Interviewer: The target is a DUF721 domain-containing protein from a Gemmatimonadota bacterium, possibly just one domain of it.

Target sequence: MEEYGVLERVEQLGVLQEWPDIVGDSLSQVTKVRGIDNKTLLIEVRSSAWMMELNMLKNDVLDRVNERFEDIIFERIVFVLAETT

Starting nanobody, numbered sequentially like the target: DVQLVESGGGLVQPGGSLRLSCAASGRTISTYAMGWFRQAPGKEREFVVAIKPDGSTDDAVSLEGRFTISRDNAKNTVYLQINSLRPEDTAVYYCASAMARDSRHVPTLLAYAYWGQGTLVTVSS

A model of the two together, with the target as the first chain:
Amino acid sequence: MEEYGVLERVEQLGVLQEWPDIVGDSLSQVTKVRGIDNKTLLIEVRSSAWMMELNMLKNDVLDRVNERFEDIIFERIVFVLAETT
Amino acid sequence: DVQLVESGGGLVQPGGSLRLSCAASGRTISTYAMGWFRQAPGKEREFVVAIKPDGSTDDAVSLEGRFTISRDNAKNTVYLQINSLRPEDTAVYYCASAMARDSRHVPTLLAYAYWGQGTLVTVSS
């Protein structure tokens, strides 16, 4: 049974506001936070050209996000391609 | 705030050597991968060399080992030693710090969250 505390939910929503500061300008220019589902962070990728490189970095990104809030607020990150070109 | 400040750039003759410095604040450099990138006019920023927390280094194969990274943890500073300078080494050189501790994908620009303002190296005959 998973439980979401008020603090964890606030911290997860903080990722939306802090995304460029957390991951840096380069990565944030080619991504945006699509949403949060359970403990999965969904990140929209601007074009297919970046997908392989970002998938190589997904554990780094996940570690960075959880480190920023000093807690395991996400267990998984998924990169998805934007629906429009 | 993490800040990186490069220094040591300047005008040098072909065949010369130069040492660049990158002083860091707001972060202990020994726990993150630190890298040097460069950008020549009209070109994309390219990877030069990086040092990981364990002290191991990665360098761009095309640069033939002429670029050596080192660090001084007591001064929270990384260095780039550039030898046998060529005109094509003319570029703005940037220091960068990885987003995550223990990052292993150090040649990748997207792995770096913090960047300095750059220092210009000009190699002219």

Designer: The structures here are computed, and every effect on binding is a prediction drawn from them rather than a measurement.

Interviewer: The first trial puts M99K+T108Y into the nanobody's CDR3. What happens?

Designer: The variant is expected to be a much weaker binder. Met99 lay against the target's Val61 and Arg64, and Thr108 against its Glu53 and Leu57, but now no reliable binding arrangement emerges. Lysine may be repelled by Arg64, or tyrosine may be too bulky.

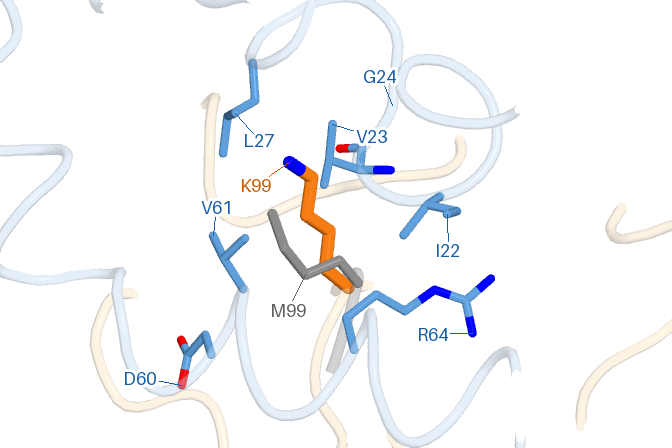
M99K overlaid on the earlier pose near target Val61 and Arg64, with the old side chain gray, the new one orange and target residues blue, as in all close-ups. Dashes in these pictures mark polar contacts in a single prediction; some don't hold up in repeat predictions, and the text doesn't count them.

Interviewer: What about T108K+Y112L, also in CDR3?

Designer: That pair is expected to hurt badly. Thr108 rested on the target's Glu53 and Leu57, while Tyr112 only grazed its Val23. Lysine could in principle pair with the glutamate, yet the complex becomes too uncertain to read.

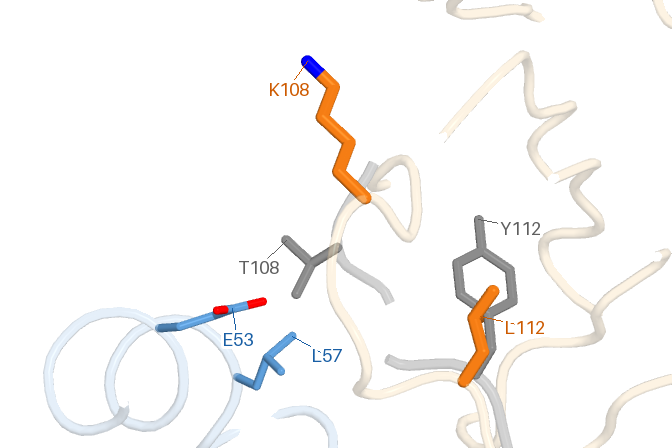
T108K+Y112L overlaid on the earlier pose, with target Glu53 and Leu57.

Interviewer: Next is K52R+L109F, in CDR2 and CDR3 respectively.

Designer: This is expected to be a stronger binder, and it becomes the parent sequence. Leu109 hardly reached the target's Ser26 and Glu53, whereas phenylalanine settles against Ser26 and Trp50, although the binder's Thr108 stops packing against Glu53. Neither lysine nor arginine at 52 holds a lasting target contact. The ring meeting tryptophan is a plausible benefit, but the swaps aren't separated.

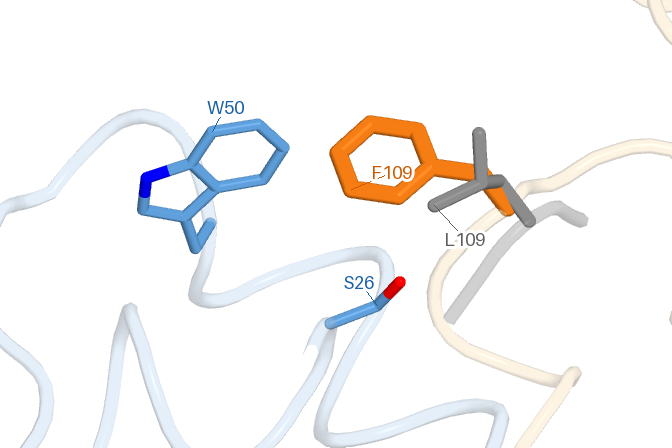
L109F beside target Ser26 and Trp50.

Interviewer: How does D102S+T108P fare in CDR3?

Designer: A far weaker binder is expected, with no dependable placement on the target. Asp102 only brushed the target's Asp60, but in this parent Thr108 hydrogen-bonds to its Glu53. Proline has no hydroxyl for that bond and also restricts the loop's backbone.

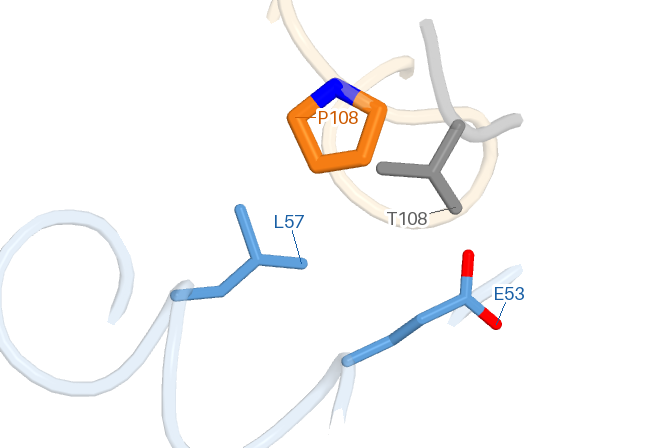
T108P with target Glu53 and Leu57.

Interviewer: And S103T+F109I, in the same loop?

Designer: These swaps are expected to help, and both carry forward. Ser103 hydrogen-bonded to the target's Asp60; threonine, with an extra methyl group, packs against it. Ile109 gives up phenylalanine's contact with Trp50 and only skims Ser26, while the binder's Met99 gains contact with Val23. Credit can't be divided, but the ring on Trp50 appears dispensable.

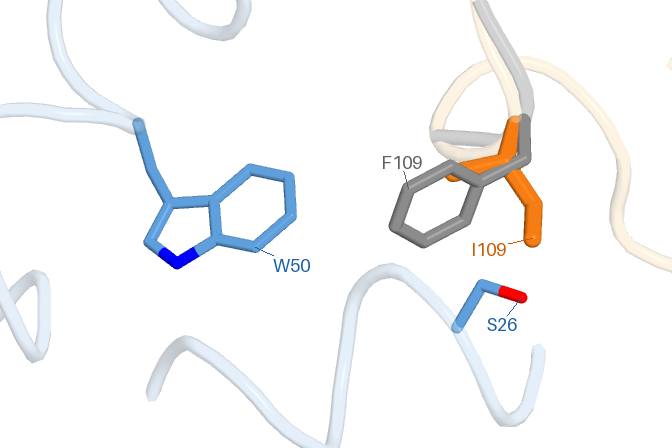
F109I near target Ser26 and Trp50.

Interviewer: What does D102S+A111L do to CDR3?

Designer: It is expected to hurt severely. Ser102 turns a faint contact with the target's Asp60 into a hydrogen bond, and Leu111 reaches Asp60 as well as Leu57, which alanine already touched. However, the binder loses Met99 against Val23, Thr103 against Asp60 and Thr108's bond to Glu53. The local gains seem to come at their neighbors' expense.

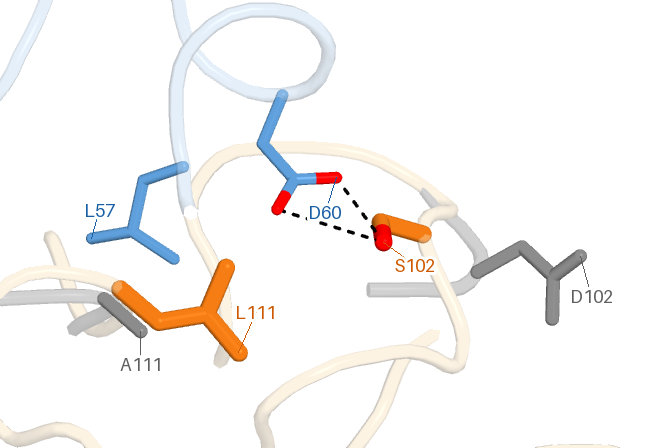
D102S+A111L with target Leu57 and Asp60.

Interviewer: Suppose the CDR3 pair is A100G+A111L?

Designer: Expect a much weaker binder, whose position on the target is unresolved. Ala100 sat against the target's Asp60 and Ala111 against its Leu57. Glycine removes a methyl group and may loosen the loop, while leucine asks for more room.

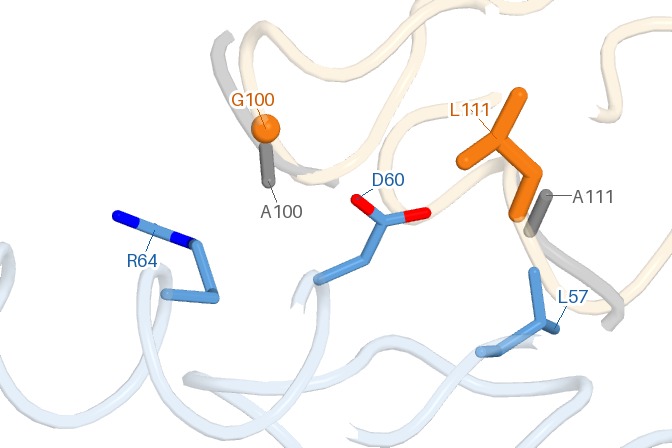
A100G+A111L with target Leu57, Asp60 and Arg64.

Interviewer: What about D102S alone?

Designer: Even alone, it is expected to hurt greatly. Serine trades aspartate's marginal contact with the target's Asp60 for a hydrogen bond to Asp63. The binder's Met99 shifts from Val23 and Leu27 toward Asp60, Ala100 comes off Asp60, and CDR1's Arg27 approaches the similarly charged target Arg64. I infer that Asp102 helps hold the loop's shape despite contributing little direct contact.

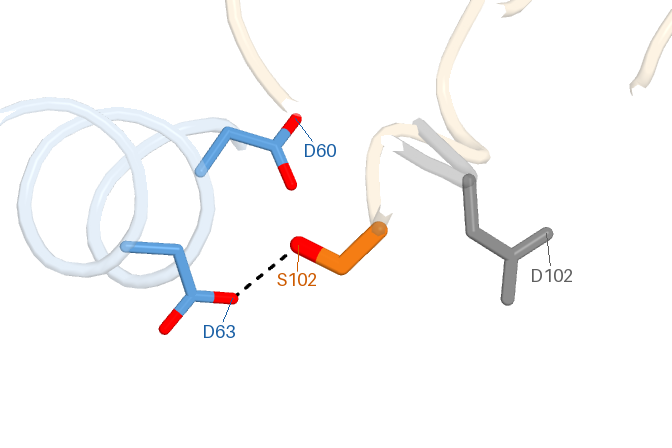
D102S near target Asp60 and Asp63.

Interviewer: Then comes T108P+I109F, at adjacent CDR3 positions.

Designer: This one is expected to be a far weaker binder, with no trustworthy complex. Proline removes Thr108's hydrogen bond to the target's Glu53, and phenylalanine replaces an isoleucine that just reached Ser26. An earlier parent accommodated Phe109, so proline is the likelier cause.

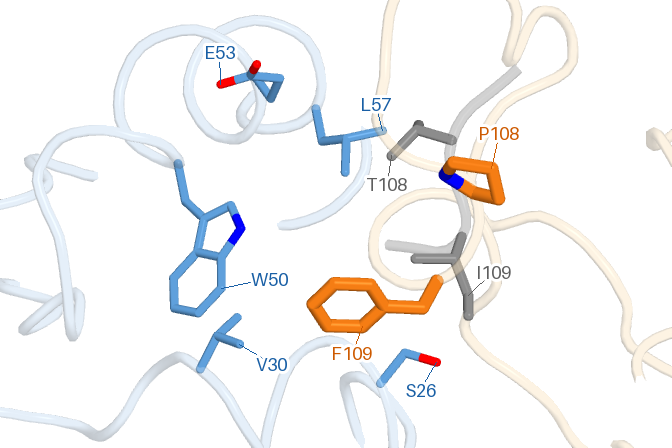
T108P+I109F with target Ser26, Trp50, Glu53 and Leu57.

Interviewer: And A111L by itself?

Designer: It is expected to hurt substantially. Leucine keeps alanine's contact with the target's Leu57 and adds Asp60. The binder's Leu110 also reaches Val30, and its Trp115 hydrogen-bonds to Ser26. Yet Met99 again leaves Val23, Thr103 stops packing on Asp60, and Thr108 loses its bond to Glu53. The larger side chain probably wedges the loop out of its preferred fit.

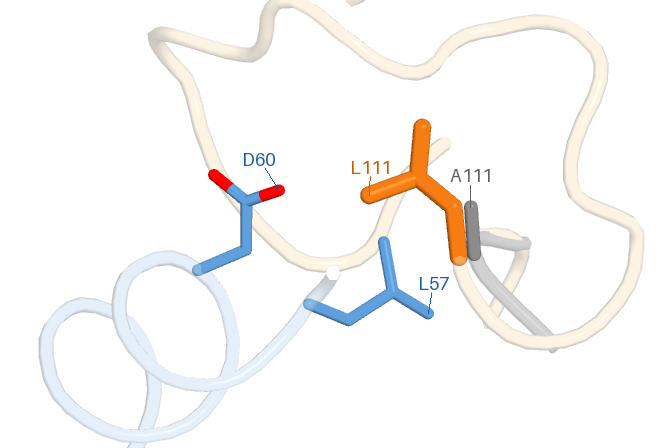
A111L against target Leu57 and Asp60.

Interviewer: What follows from A113I, near the end of CDR3?

Designer: A stronger binder is expected, and Ile113 joins the parent sequence. Alanine scarcely met the target's Val23 and Gly24; isoleucine lies against both and against Arg64, apparently filling available space with its branched hydrocarbon. The binder's Ile109 also settles on Ser26, and Met99 moves from Val23 and Leu27 toward Asp60. The gain comes despite Arg101 losing its salt bridge to the target's Glu67 and Arg27 nearing the positive Arg64.

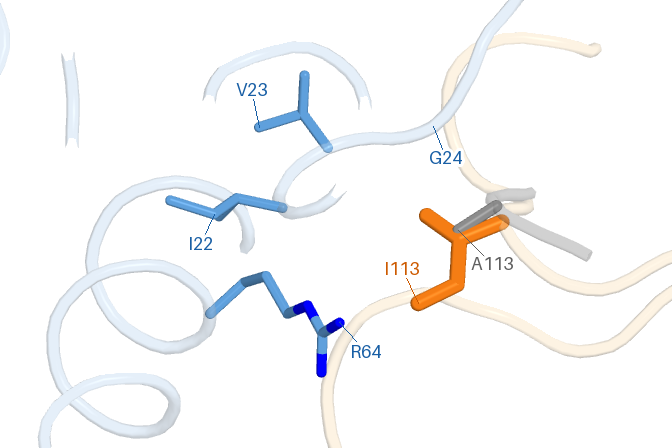
A113I with target Val23, Gly24 and Arg64.

Interviewer: How about R101P+A111D in that loop?

Designer: Together they are expected to hurt heavily, leaving no convincing bound structure. Arg101 by now only grazed the target's Asp60 and Glu67, but proline could distort the loop. Aspartate at 111 puts a charge where alanine met the target's hydrophobic Leu57, near the acidic Asp60. Either could be responsible.

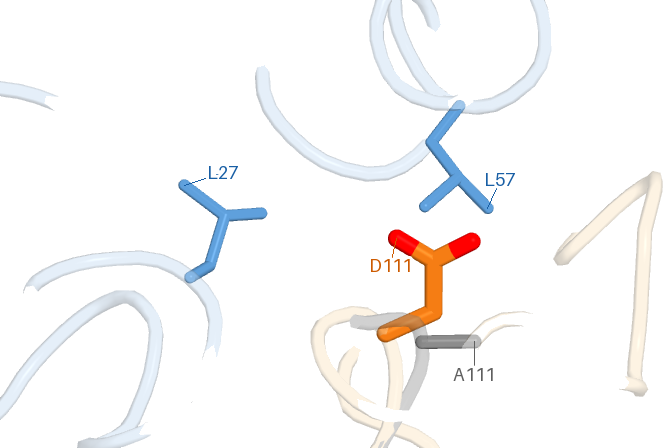
A111D overlaid on the earlier pose, with target Leu27 and Leu57.

Interviewer: What is the outcome for T108V+I109Y in CDR3?

Designer: It is expected to be a much weaker binder, and its docking is uncertain. Valine resembles threonine in shape but cannot hydrogen-bond to the target's Glu53. Tyrosine brings a large ring where isoleucine rested on Ser26. The missing hydroxyl at 108 is a reasonable suspect, though it isn't isolated.

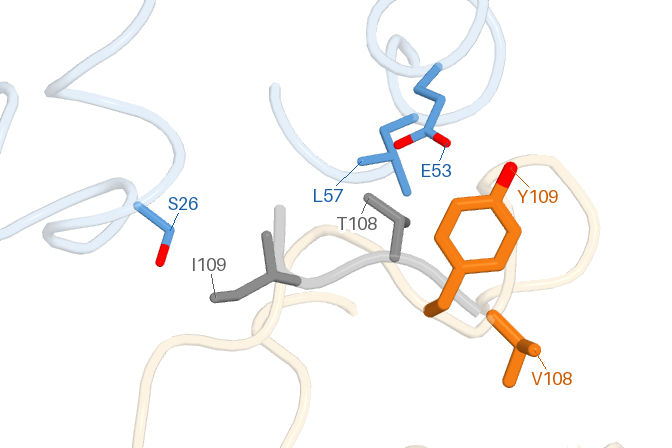
T108V+I109Y overlaid on the earlier pose, with target Ser26, Glu53 and Leu57.

Interviewer: Now Y32F+A111S, spanning CDR1 and CDR3.

Designer: These are expected to hurt, though less drastically. Phe32 loses tyrosine's faint contact with the target's Glu67. Ser111 only brushes Leu57, where alanine fitted closely, and the binder's Ile113 comes away from Arg64. A polar hydroxyl may suit the leucine surface less well than a plain methyl.

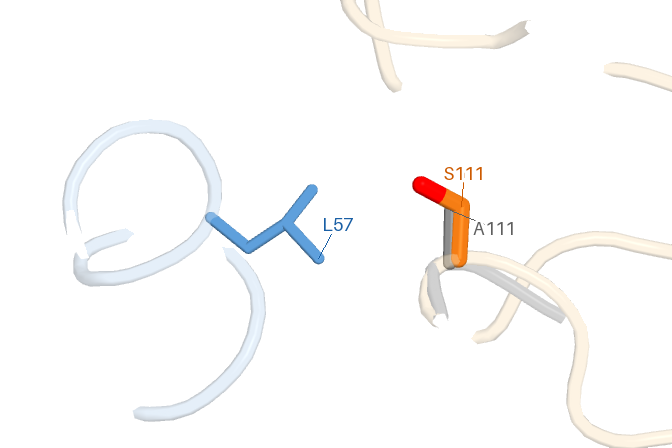
A111S beside target Leu57.

Interviewer: What does the single CDR3 swap H105I give?

Designer: It is expected to give a weaker binder. Isoleucine covers the target's Met56 and Leu57 as histidine did, but the binder's Thr103 loses a hydrogen bond it makes to Asp60 in the parent. Hydrophobic contact alone seems insufficient here, and histidine may help position the neighboring loop residues.

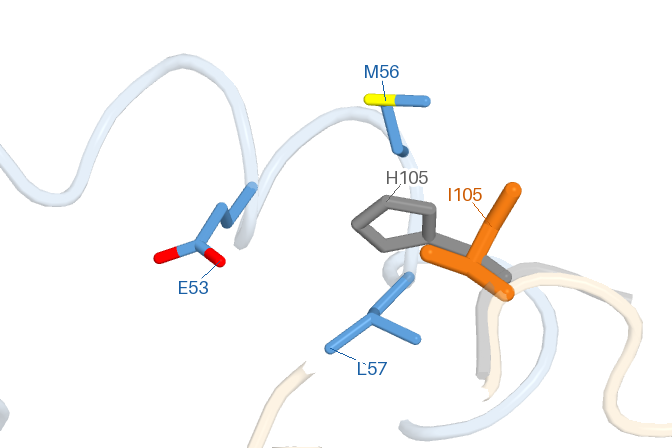
H105I with target Glu53, Met56 and Leu57.

Interviewer: And R101Y+Y114V, on opposite sides of CDR3?

Designer: The pair is expected to hurt a great deal. Tyr101 retains only a glancing contact with the target's Glu67, and Val114 loses tyrosine's light touch on Arg64. The binder's His105 gains a hydrogen bond to Met56's backbone, but Thr103 and Ile109 no longer nestle against Asp60 and Ser26. These peripheral positions may support the loop, since their own contacts hardly explain the drop.

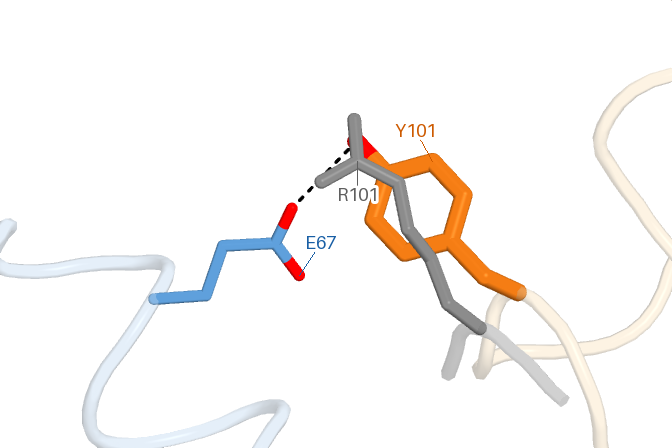
R101Y near target Glu67.

Interviewer: What happens with T103K+H105V in CDR3?

Designer: A far weaker binder is expected. Thr103 both packed against and hydrogen-bonded to the target's Asp60, and His105 covered Met56 and Leu57; neither replacement keeps a stable contact. The binder's Met99 also leaves Arg64, while Asp102 sits close to the equally negative Asp60.

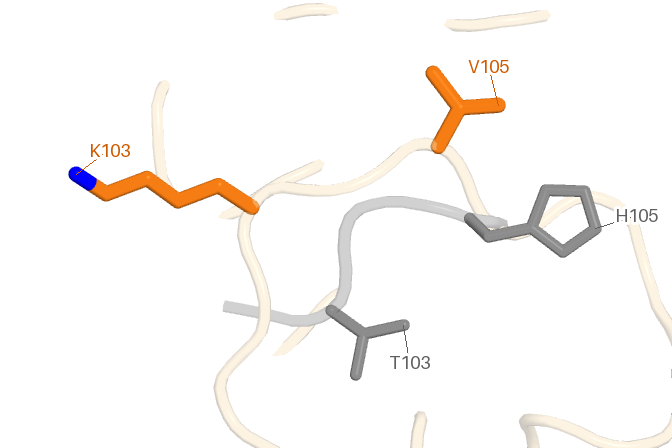
T103K+H105V with the old binder overlaid on the new pose, and no target residue near enough to draw.

Interviewer: How does M99S+L110Y turn out in the same loop?

Designer: It is expected to hurt sharply, and no credible complex results. Met99 spanned the target's Asp60, Val61 and Arg64, a reach serine lacks. Leu110 sat among Ser26, Leu27, Trp50 and Leu54, a largely hydrophobic patch where tyrosine may be too large or polar.

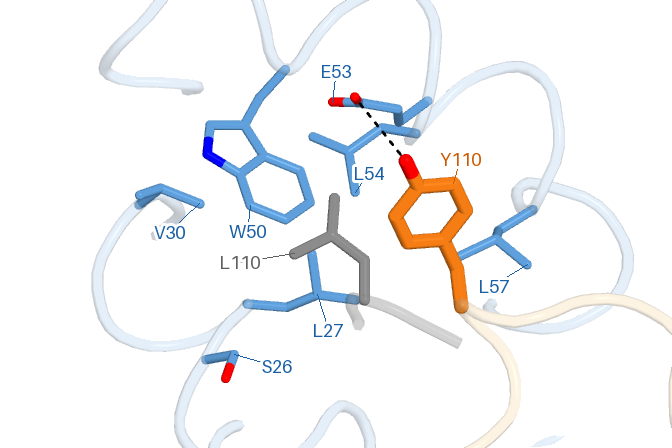
L110Y among target Ser26, Leu27, Trp50 and Leu54.

Interviewer: And the CDR3 pair T103K+H105W?

Designer: That is expected to be a much weaker binder. Tryptophan preserves histidine's contacts with the target's Met56 and Leu57, and the binder's Tyr114 gains a hydrogen bond to Arg64. But Lys103 again fails to engage Asp60. Despite the opposite charges, it may be too long to take threonine's place, although position 105 changes too.

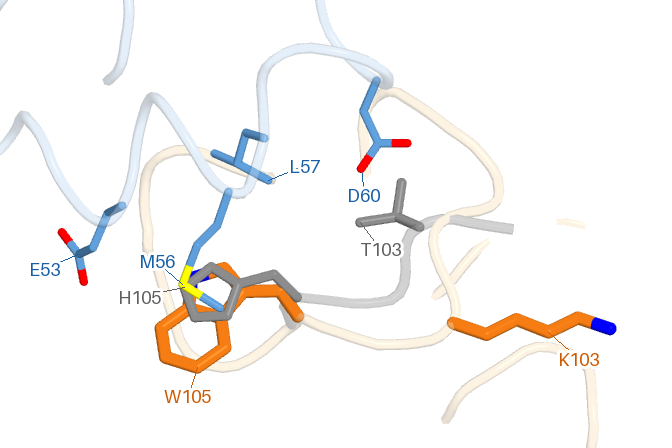
T103K+H105W with target Met56, Leu57 and Asp60.

Interviewer: Which design comes out best overall?

Designer: The parent sequence established by A113I. It carries K52R+S103T+L109I+A113I relative to the start and is expected to be a much stronger binder, with a confidently modeled interface.

Final sequence: DVQLVESGGGLVQPGGSLRLSCAASGRTISTYAMGWFRQAPGKEREFVVAIRPDGSTDDAVSLEGRFTISRDNAKNTVYLQINSLRPEDTAVYYCASAMARDTRHVPTILAYIYWGQGTLVTVSS

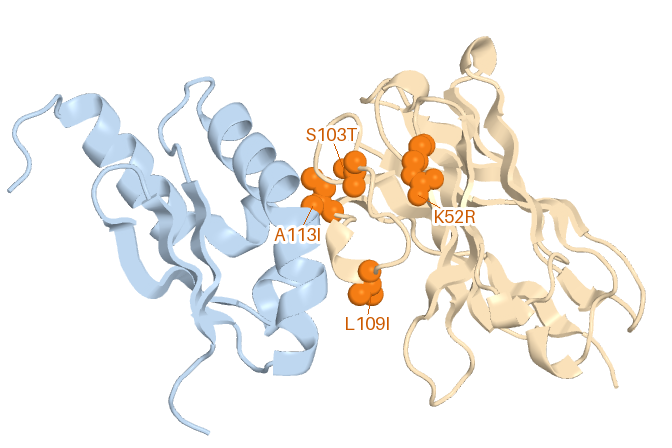
The whole final complex, with the target pale blue, the binder pale orange and side chains that differ from the start as orange spheres.

Interviewer: So what does this target want from a binder?

Designer: The predictions favor a CDR3 fitted closely against the target's helices. Hydrophobic side chains carry much of the interface: the binder's Met99 along Asp60, Val61 and Arg64, Ile109 on Ser26, Leu110 among Leu27, Trp50 and Leu54, and Ile113 over Val23, Gly24 and Arg64. Isoleucine at 113 is the only gain traced to a single swap.

For the target's acidic Asp60 and Glu53, they favor short hydroxyl side chains, the binder's Thr103 and Thr108. They also favor keeping His105 over Met56 and Leu57, small alanines at 100 and 111, and Asp102, probably for loop shape. Several of these preferences rest on paired swaps, so they are less certain.

The clearest things to avoid are leucine at 111, serine at 102 and isoleucine at 105. Prolines in the loop and lysines aimed at the acidic residues also fare poorly, though only paired swaps test them. A new contact is favored only when the rest of the loop still fits.